Q: The target is an SH3b domain-containing protein from Rhodobacterales: MQLTTRFAALLFVLSGVSSPALASEACEVVATVAGAASVPLHAEPDESSDLLYLVPVGDIVLYPQQDMAPAQSESWLWVRHDRTQRDIWQSGIAGWLRVENVTDCG

The starting binder is a nanobody: QVQLVESGGGLVQVGGSLRLSCVVSGSFSSNKYMGWYRQAPGKRREMVADIDGDGDPDYAGSVKGRFTISRDNAKKTSYLQMNNVKPEDTGVYYCRLDGFDAYWGQGTQVTVSS

Computed backbone of the complex, before any changes:
Amino acid sequence: MQLTTRFAALLFVLSGVSSPALASEACEVVATVAGAASVPLHAEPDESSDLLYLVPVGDIVLYPQQDMAPAQSESWLWVRHDRTQRDIWQSGIAGWLRVENVTDCG
Amino acid sequence: QVQLVESGGGLVQVGGSLRLSCVVSGSFSSNKYMGWYRQAPGKRREMVADIDGDGDPDYAGSVKGRFTISRDNAKKTSYLQMNNVKPEDTGVYYCRLDGFDAYWGQGTQVTVSS
């Protein structure tokens, strides 16, 4: 008399997430001048270009997916800044920050 | 295509008032920032005021208390009410619609005379 126990393996497969390589990254704004409260957001990757906003140090900006950004620069990052910090993933003003003014992307 | 058209510029006396309008044609999302920038002769464009999708305004220090930005999302329009204007308010005023794609209007001249 053989007692056969059937094991039902309950396989919880977490649905695969979409590729994270295409997601925008949240980065922190930092000063390069001691005591500066803000850094300039420019319309072009050029210090003399139009000033869009003075971004507070410590605010979060979005670094967009590669295919949504203008041509890359070694010294400048294209970012979006939501001055309210309430809607950073959907809203904001896009412009150029110096690369050294942005940290902790990810 | 998205286009922005400013109107309402012109000559205004010191201490007077003027209302600028910016109408967006084409694709419009109500969560986008709308802004006003100005350019005085020989200077770069600088922010005057902006307003987020929830109607939360911000102002340059030089215009705070004198200028008011507002928006009407149903009309795809932003407004800049300029009160108590000063000679330093003279310049070309541009509207901007923001996102990862940003759009500028062609500008409207404001000239403050004494």
């Amino acid at each position: 008399m053989q007692l056969t126990t059937r094991f039902a393996a309950l396989l919880f497969v977490l649905s695969g997430v979409s590729s994270p390589a295409l997601a925008s990254e949240a980065c922190e704004v930092v000063a390069t001048v001691a005591g500066a409260a803000s850094v300039p957001l420019h319309a072009e990757p050029d210090e003399s270009s139009d000033l869009l906003y003075l971004v507070p140090v410590g605010d979060i900006v979005l670094y967009p997916q590669q295919d949504m950004a203008p041509a890359q620069s070694e010294s400048w990052l294209w970012v979006r800044h939501d001055r309210t910090q309430r809607d950073i993933w959907q809203s904001g003003i896009a412009g150029w920050l110096r690369v050294e003014n942005v940290t902790d992307c990810g | 295509q998205v286009q922005l058209v400013e109107s309402g510029g012109g000559l205004v006396q010191v201490g007077g008032s003027l209302r600028l309008s910016c109408v967006v044609s084409g694709s419009f999302s109500s969560n986008k920032y709308m802004g006003w920038y100005r350019q005085a002769p020989g200077k770069r464009r600088e922010m005057v005021a902006d307003i987020d999708g929830d109607g939360d305004p911000d102002y340059a220090g030089s215009v705070k208390g004198r200028f008011t930005i507002s928006r009407d999302n149903a009309k795809k329009t932003s407004y800049l009410q300029m009160n108590n204007v000063k000679p330093e308010d003279t310049g070309v005023y541009y509207c901007r619609l923001d996102g990862f794609d940003a759009y500028w209007g062609q500008g409207t001249q404001v000239t403050v005379s004494s």

How does it sit on the target?

A: Its CDR1 and CDR2 loops meet the target's Asp82 to Ile93 stretch, while CDR3 reaches target Leu52, Ile93, Ala94 and a patch around Met68. Framework residues lie along target Glu47 to Tyr53. Numbering is sequential along each chain, with no antibody scheme. All structures and binding effects here are computed, not measured.

Q: What does Arg96Asp in the binder's CDR3 do?

A: Computed binding goes down sharply. Arg96 rests against target Leu52 and hydrogen-bonds to the backbone of target Ala94. A short, negative aspartate probably does neither job, though the mutant has no reliable pose to inspect. The starting design remains the template.

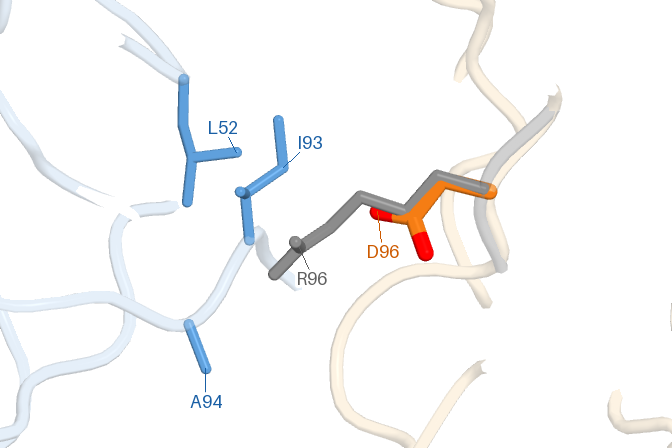
Arg96Asp overlaid on the template's pose, with the old side chain gray, the new one orange, and target Leu52, Ile93 and Ala94 blue. Each close-up shows one of several predicted models, with close polar atoms joined by dashes; the text goes by what most predictions agree on, which may be fewer bonds.

Q: And Lys32Asp/Ala102Pro?

A: Computed binding goes up, and this mutant becomes the template. Position 32 in CDR1 has no lasting target contact either way. In CDR3, proline settles against target Trp78 and Ala94, where alanine makes no steady contact. That nonpolar packing may help, but neither change is tested alone.

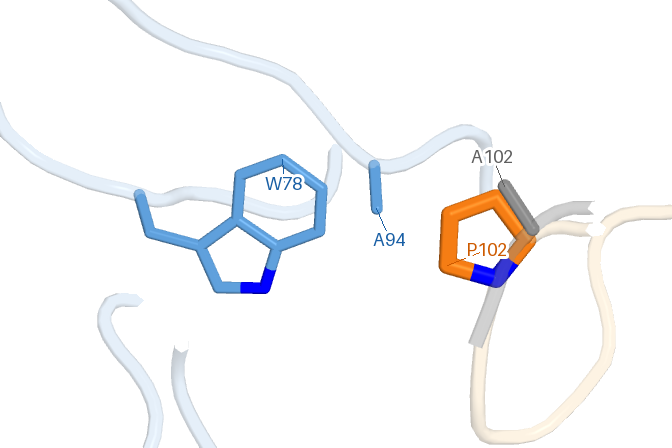
Ala102Pro with target Trp78 and Ala94.

Q: What about Tyr33Glu/Asp56Ala?

A: Computed binding falls steeply, leaving no dependable pose. In CDR1, Tyr33 hydrogen-bonds to target Asp82 and the Arg83 backbone, and lies against Arg83, Ser91, Gly92 and Ile93. In CDR2, Asp56 forms salt bridges with target Arg83 and Arg86. The mutant removes both the ring and that bridging charge, so either loss could contribute.

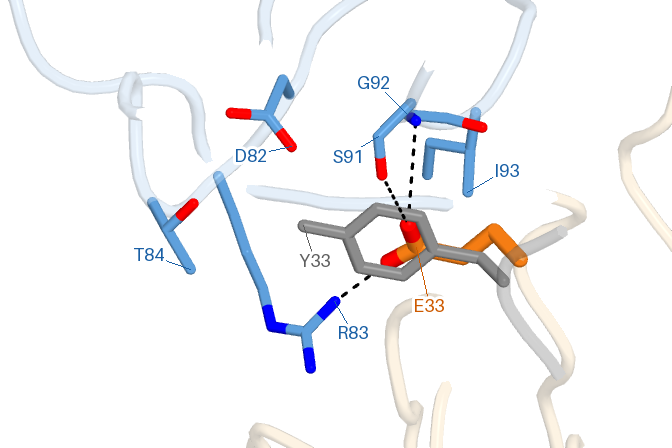
Tyr33Glu with target Asp82, Arg83 and Ser91 to Ile93.

Q: How does Asp98Val fare?

A: It sends computed binding far down. This CDR3 aspartate touches target Ile93 and hydrogen-bonds to the Ala94 backbone. Valine might seem suited to an isoleucine neighbour, but the polar interaction may matter more. The mutant's placement is too uncertain to confirm that.

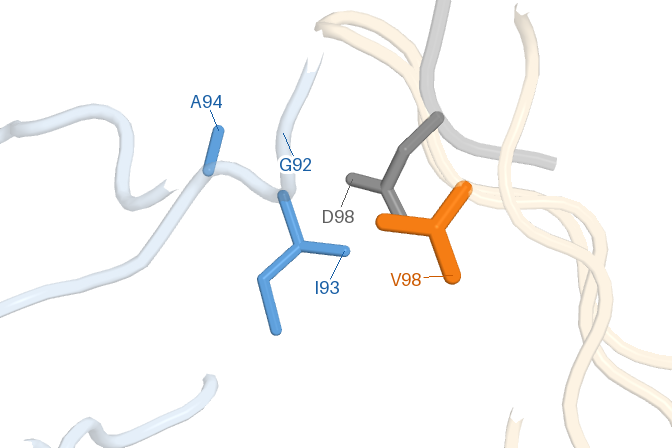
Asp98Val with target Gly92, Ile93 and Ala94.

Q: What happens with Asp58Ile/Pro102Glu?

A: Computed binding goes down heavily, and no clear pose emerges. In the template, CDR2's Asp58 hydrogen-bonds to target Tyr53 and touches Arg83. Isoleucine's side chain cannot form that bond, while glutamate puts a charge where proline meets target Trp78 and Ala94. The two effects cannot be separated.

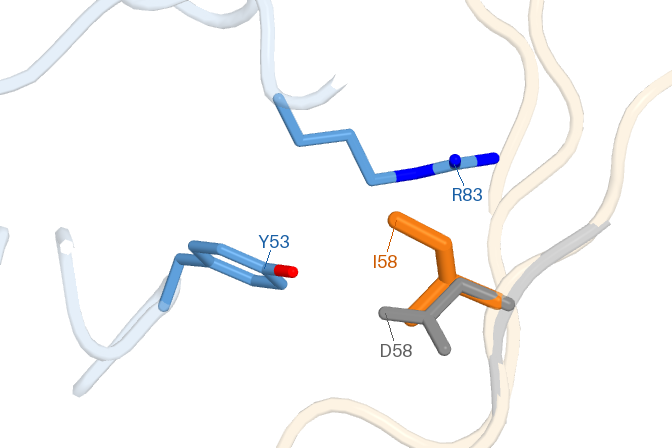
Asp58Ile overlaid on the template's pose, with target Tyr53 and Arg83.

Q: And Asp56Glu?

A: Computed binding goes down. Glutamate keeps the backbone hydrogen bond to target Arg83 and the salt bridge to Arg86, but loses the bridge to Arg83. Binder Asp52 also loses its bridge to target Arg86. The charge is the same, so the extra methylene probably disturbs the geometry of this network.

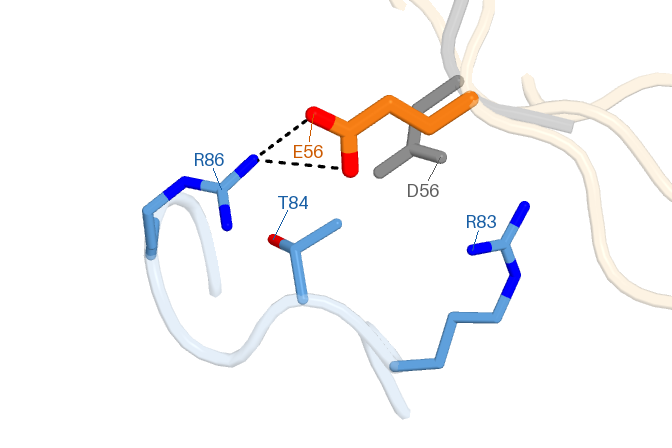
Asp56Glu with target Arg83, Thr84 and Arg86.

Q: What does Tyr33Gln/Asp50Tyr give?

A: A large drop in computed binding. Gln33 still bonds to target Asp82, but retains only Gly92 among the ring's packing partners. In CDR2, Tyr50 trades a salt bridge with target Arg83 for contact with Tyr53 and Ile93. Elsewhere, the framework gains hydrogen bonds while bridges to target Arg86 disappear. The gains apparently fail to cover the losses, with each change's share unknown.

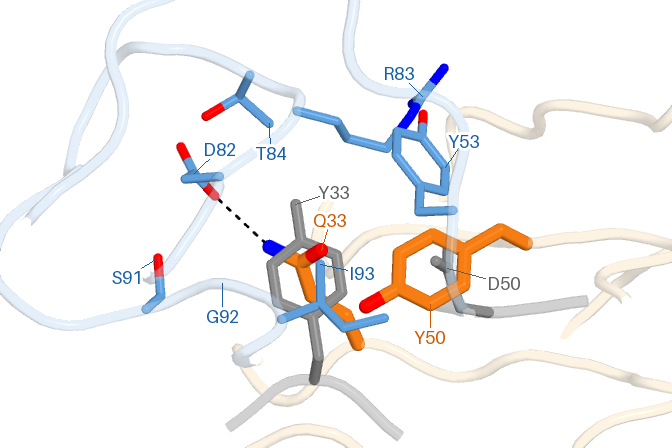
Tyr33Gln/Asp50Tyr with target Tyr53, Asp82, Arg83, Gly92 and Ile93.

Q: How about Asp56Ser/Asp98Asn?

A: Computed binding goes a long way down. Ser56 keeps the backbone hydrogen bond to target Arg83 but forms neither salt bridge. Asn98 still touches target Ile93 but loses the bond to Ala94. Both changes remove a negative charge along with polar contacts, and either could be responsible.

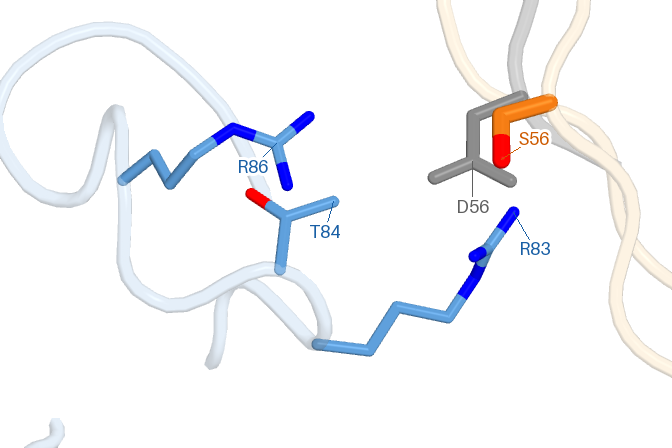
Asp56Ser with target Arg83, Thr84 and Arg86.

Q: What does Asp52Tyr do?

A: It takes computed binding up and joins Lys32Asp/Ala102Pro in the template. The CDR2 aspartate touches target Thr84 and bridges to Arg86. Tyrosine spreads across Thr84, Asp87 and Ser91, hydrogen-bonding to the latter two. A ring with a hydroxyl seems to suit this polar loop, enough to outweigh losing the Arg86 bridges from both this position and binder Asp54.

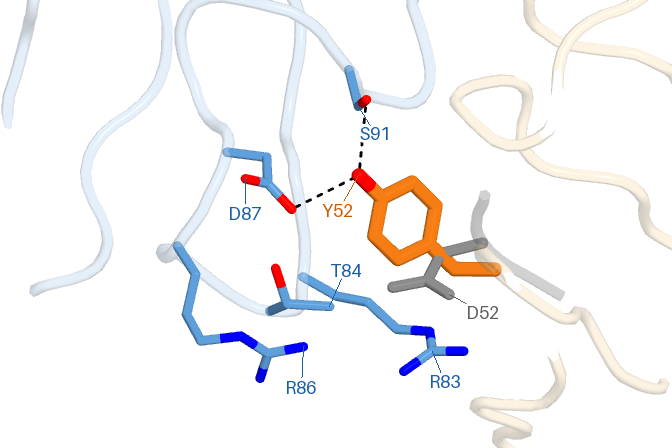
Asp52Tyr with target Thr84, Arg86, Asp87 and Ser91.

Q: And Phe100Leu?

A: Computed binding stays about level, so the template keeps phenylalanine. This CDR3 residue lies on the patch around target Met68 in the starting design, but has no stable contact in the current template. Leucine only grazes Met68, so little is gained or lost.

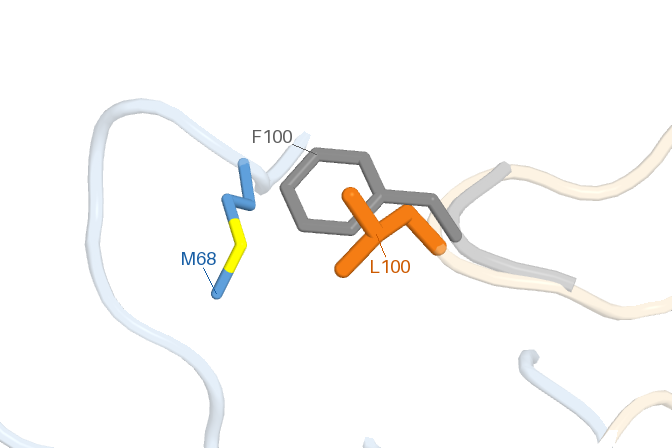
Phe100Leu with target Met68.

Q: What happens with Tyr52Lys?

A: This change brings computed binding down. Lysine forms salt bridges with target Asp82 and Asp87 and a hydrogen bond to Thr84, and binder Asp54 regains its bridge to target Arg86. However, tyrosine's contact with target Ser91 is gone, and a positive charge now sits near Arg86. Repulsion and the missing ring plausibly outweigh the new pairings.

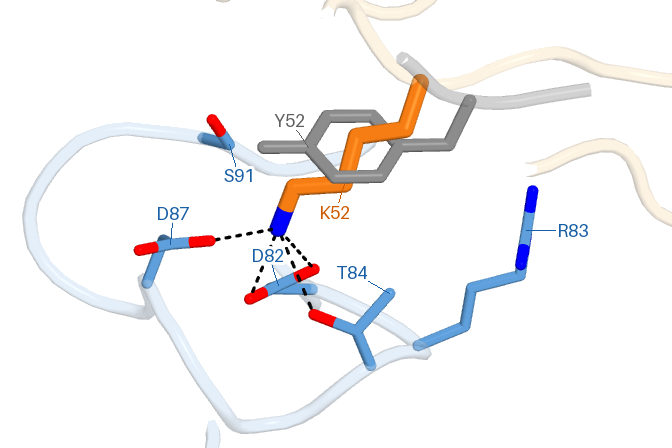
Tyr52Lys with target Asp82, Thr84, Asp87 and Ser91.

Q: How does Tyr33Ser fare?

A: Computed binding drops sharply. Serine hydrogen-bonds to the backbone of target Gly92, but loses tyrosine's packing and its bonds to Asp82 and Arg83. Binder Tyr52 picks up contacts with those two target residues, apparently without compensating. As a lone change, this shows that Tyr33 itself matters to the prediction.

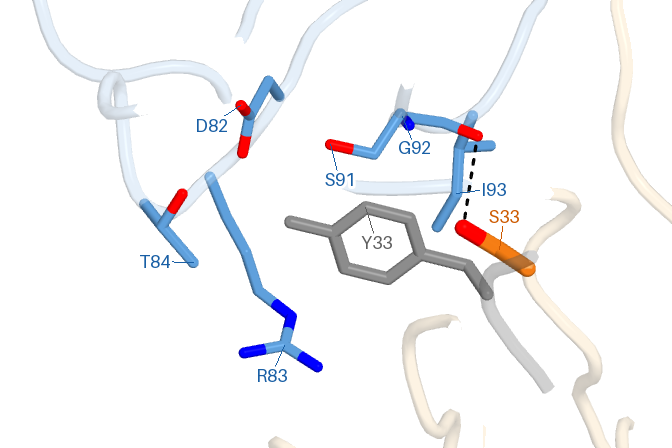
Tyr33Ser with target Asp82, Arg83 and Gly92.

Q: What about Ile51Tyr?

A: Computed binding goes down by a wide margin. Ile51 in CDR2 only brushes target Arg83, and the mutant cannot be placed reliably, so the contacts do not explain this. The larger ring might disturb the binder's own loop.

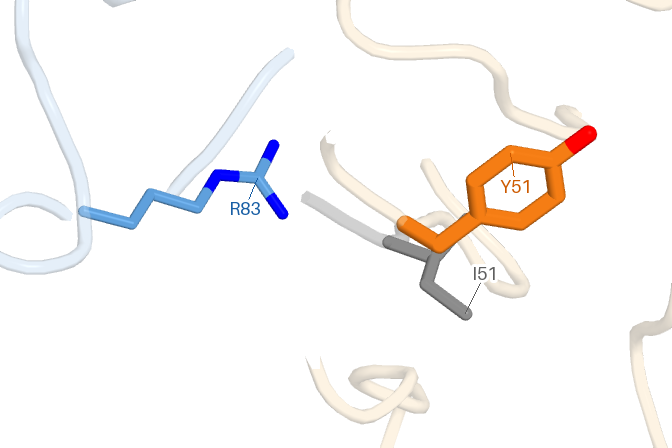
Ile51Tyr with target Arg83.

Q: And Phe100Ile?

A: Computed binding is essentially unchanged, and the template stays. Neither side chain holds a contact with the target, which fits the leucine result.

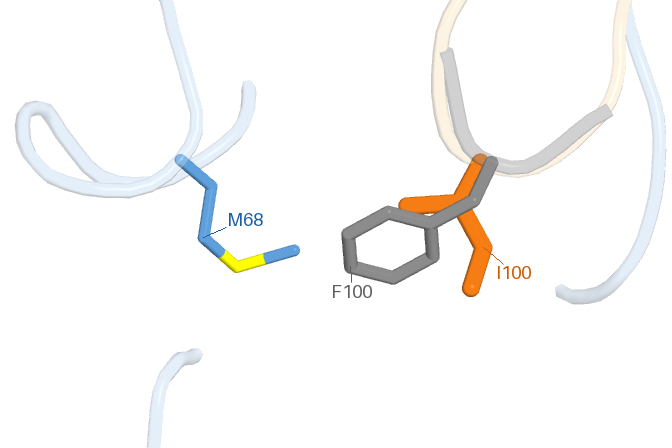
Phe100Ile with target Met68.

Q: What does Tyr33Arg/Phe100Trp give?

A: A steep fall in computed binding. Of tyrosine's contacts, Arg33 keeps only target Ile93. Trp100 gains broad packing, including target Leu62, Met68, Trp78 and Arg80, while binder Tyr52 loses its bond to target Asp87. Tyr33Ser makes the missing tyrosine a likely cause, but tryptophan's own effect remains unknown.

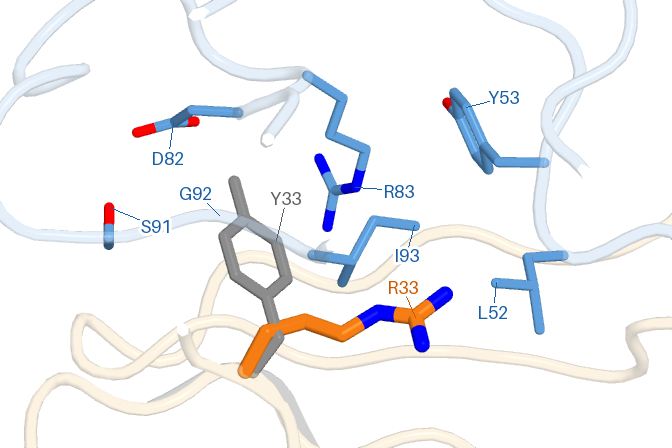
Tyr33Arg with target Asp82, Arg83 and Ile93.

Q: How about Asn31Gln/Asp58Glu?

A: With this pair, computed binding goes down. Position 31 in CDR1 keeps its backbone hydrogen bond to target Ser91. Glu58 touches target Tyr53 and Arg83 but lacks aspartate's hydrogen bond to Tyr53. The longer acid may fit less well, though the pair does not isolate it.

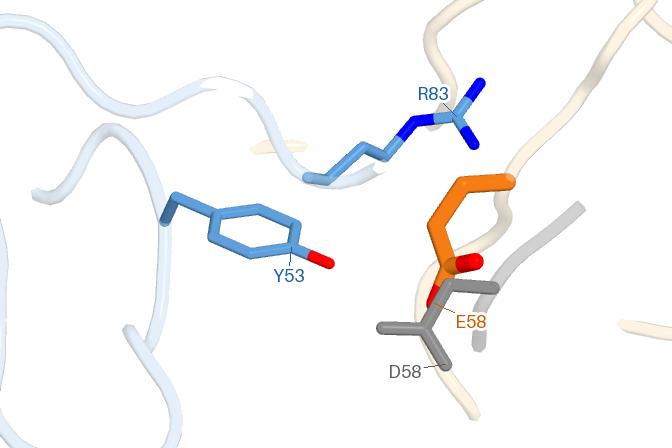
Asp58Glu with target Tyr53 and Arg83.

Q: Which design comes out best overall?

A: The one carrying Lys32Asp/Asp52Tyr/Ala102Pro: QVQLVESGGGLVQVGGSLRLSCVVSGSFSSNDYMGWYRQAPGKRREMVADIYGDGDPDYAGSVKGRFTISRDNAKKTSYLQMNNVKPEDTGVYYCRLDGFDPYWGQGTQVTVSS

Its computed binding is far above the starting design's, and its interface is predicted with moderate confidence.

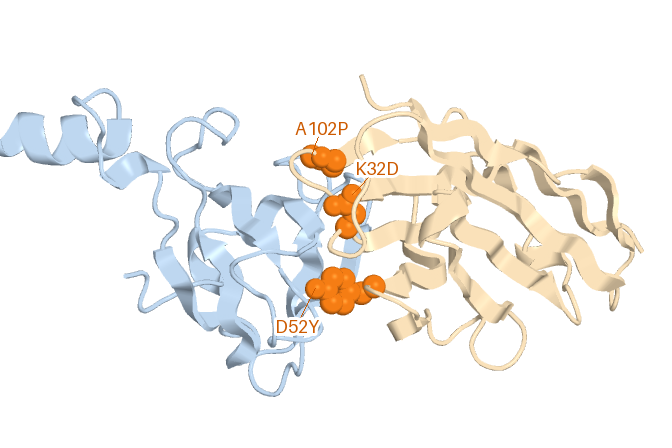
The final complex, with the target pale blue, the binder pale orange and the Lys32Asp/Asp52Tyr/Ala102Pro side chains as orange spheres.

Q: What does this target want from a binder?

A: The predictions favor tyrosines at binder positions 33 and 52, combining packing with hydrogen bonds along the target's Asp82 to Ile93 stretch. They favor short acids nearby: Asp56 for target Arg83 and Arg86 and, on evidence from paired changes only, Asp50 for target Arg83 and Asp58 for target Tyr53.

In CDR3, they favor Arg96 and Asp98, both bonding to the target's Ala94 backbone. Pro102 against target Trp78 is favored in combination with Asp32, while position 100 accepts phenylalanine, leucine or isoleucine. Framework Tyr37, Arg44, Arg45, Met47 and Trp104 line the target's Glu47 to Tyr53 segment, though no mutant tests them.

The predictions argue against replacing either favored tyrosine, reversing the charge at 96, putting valine at 98, lengthening Asp56 or placing a bulky ring at 51.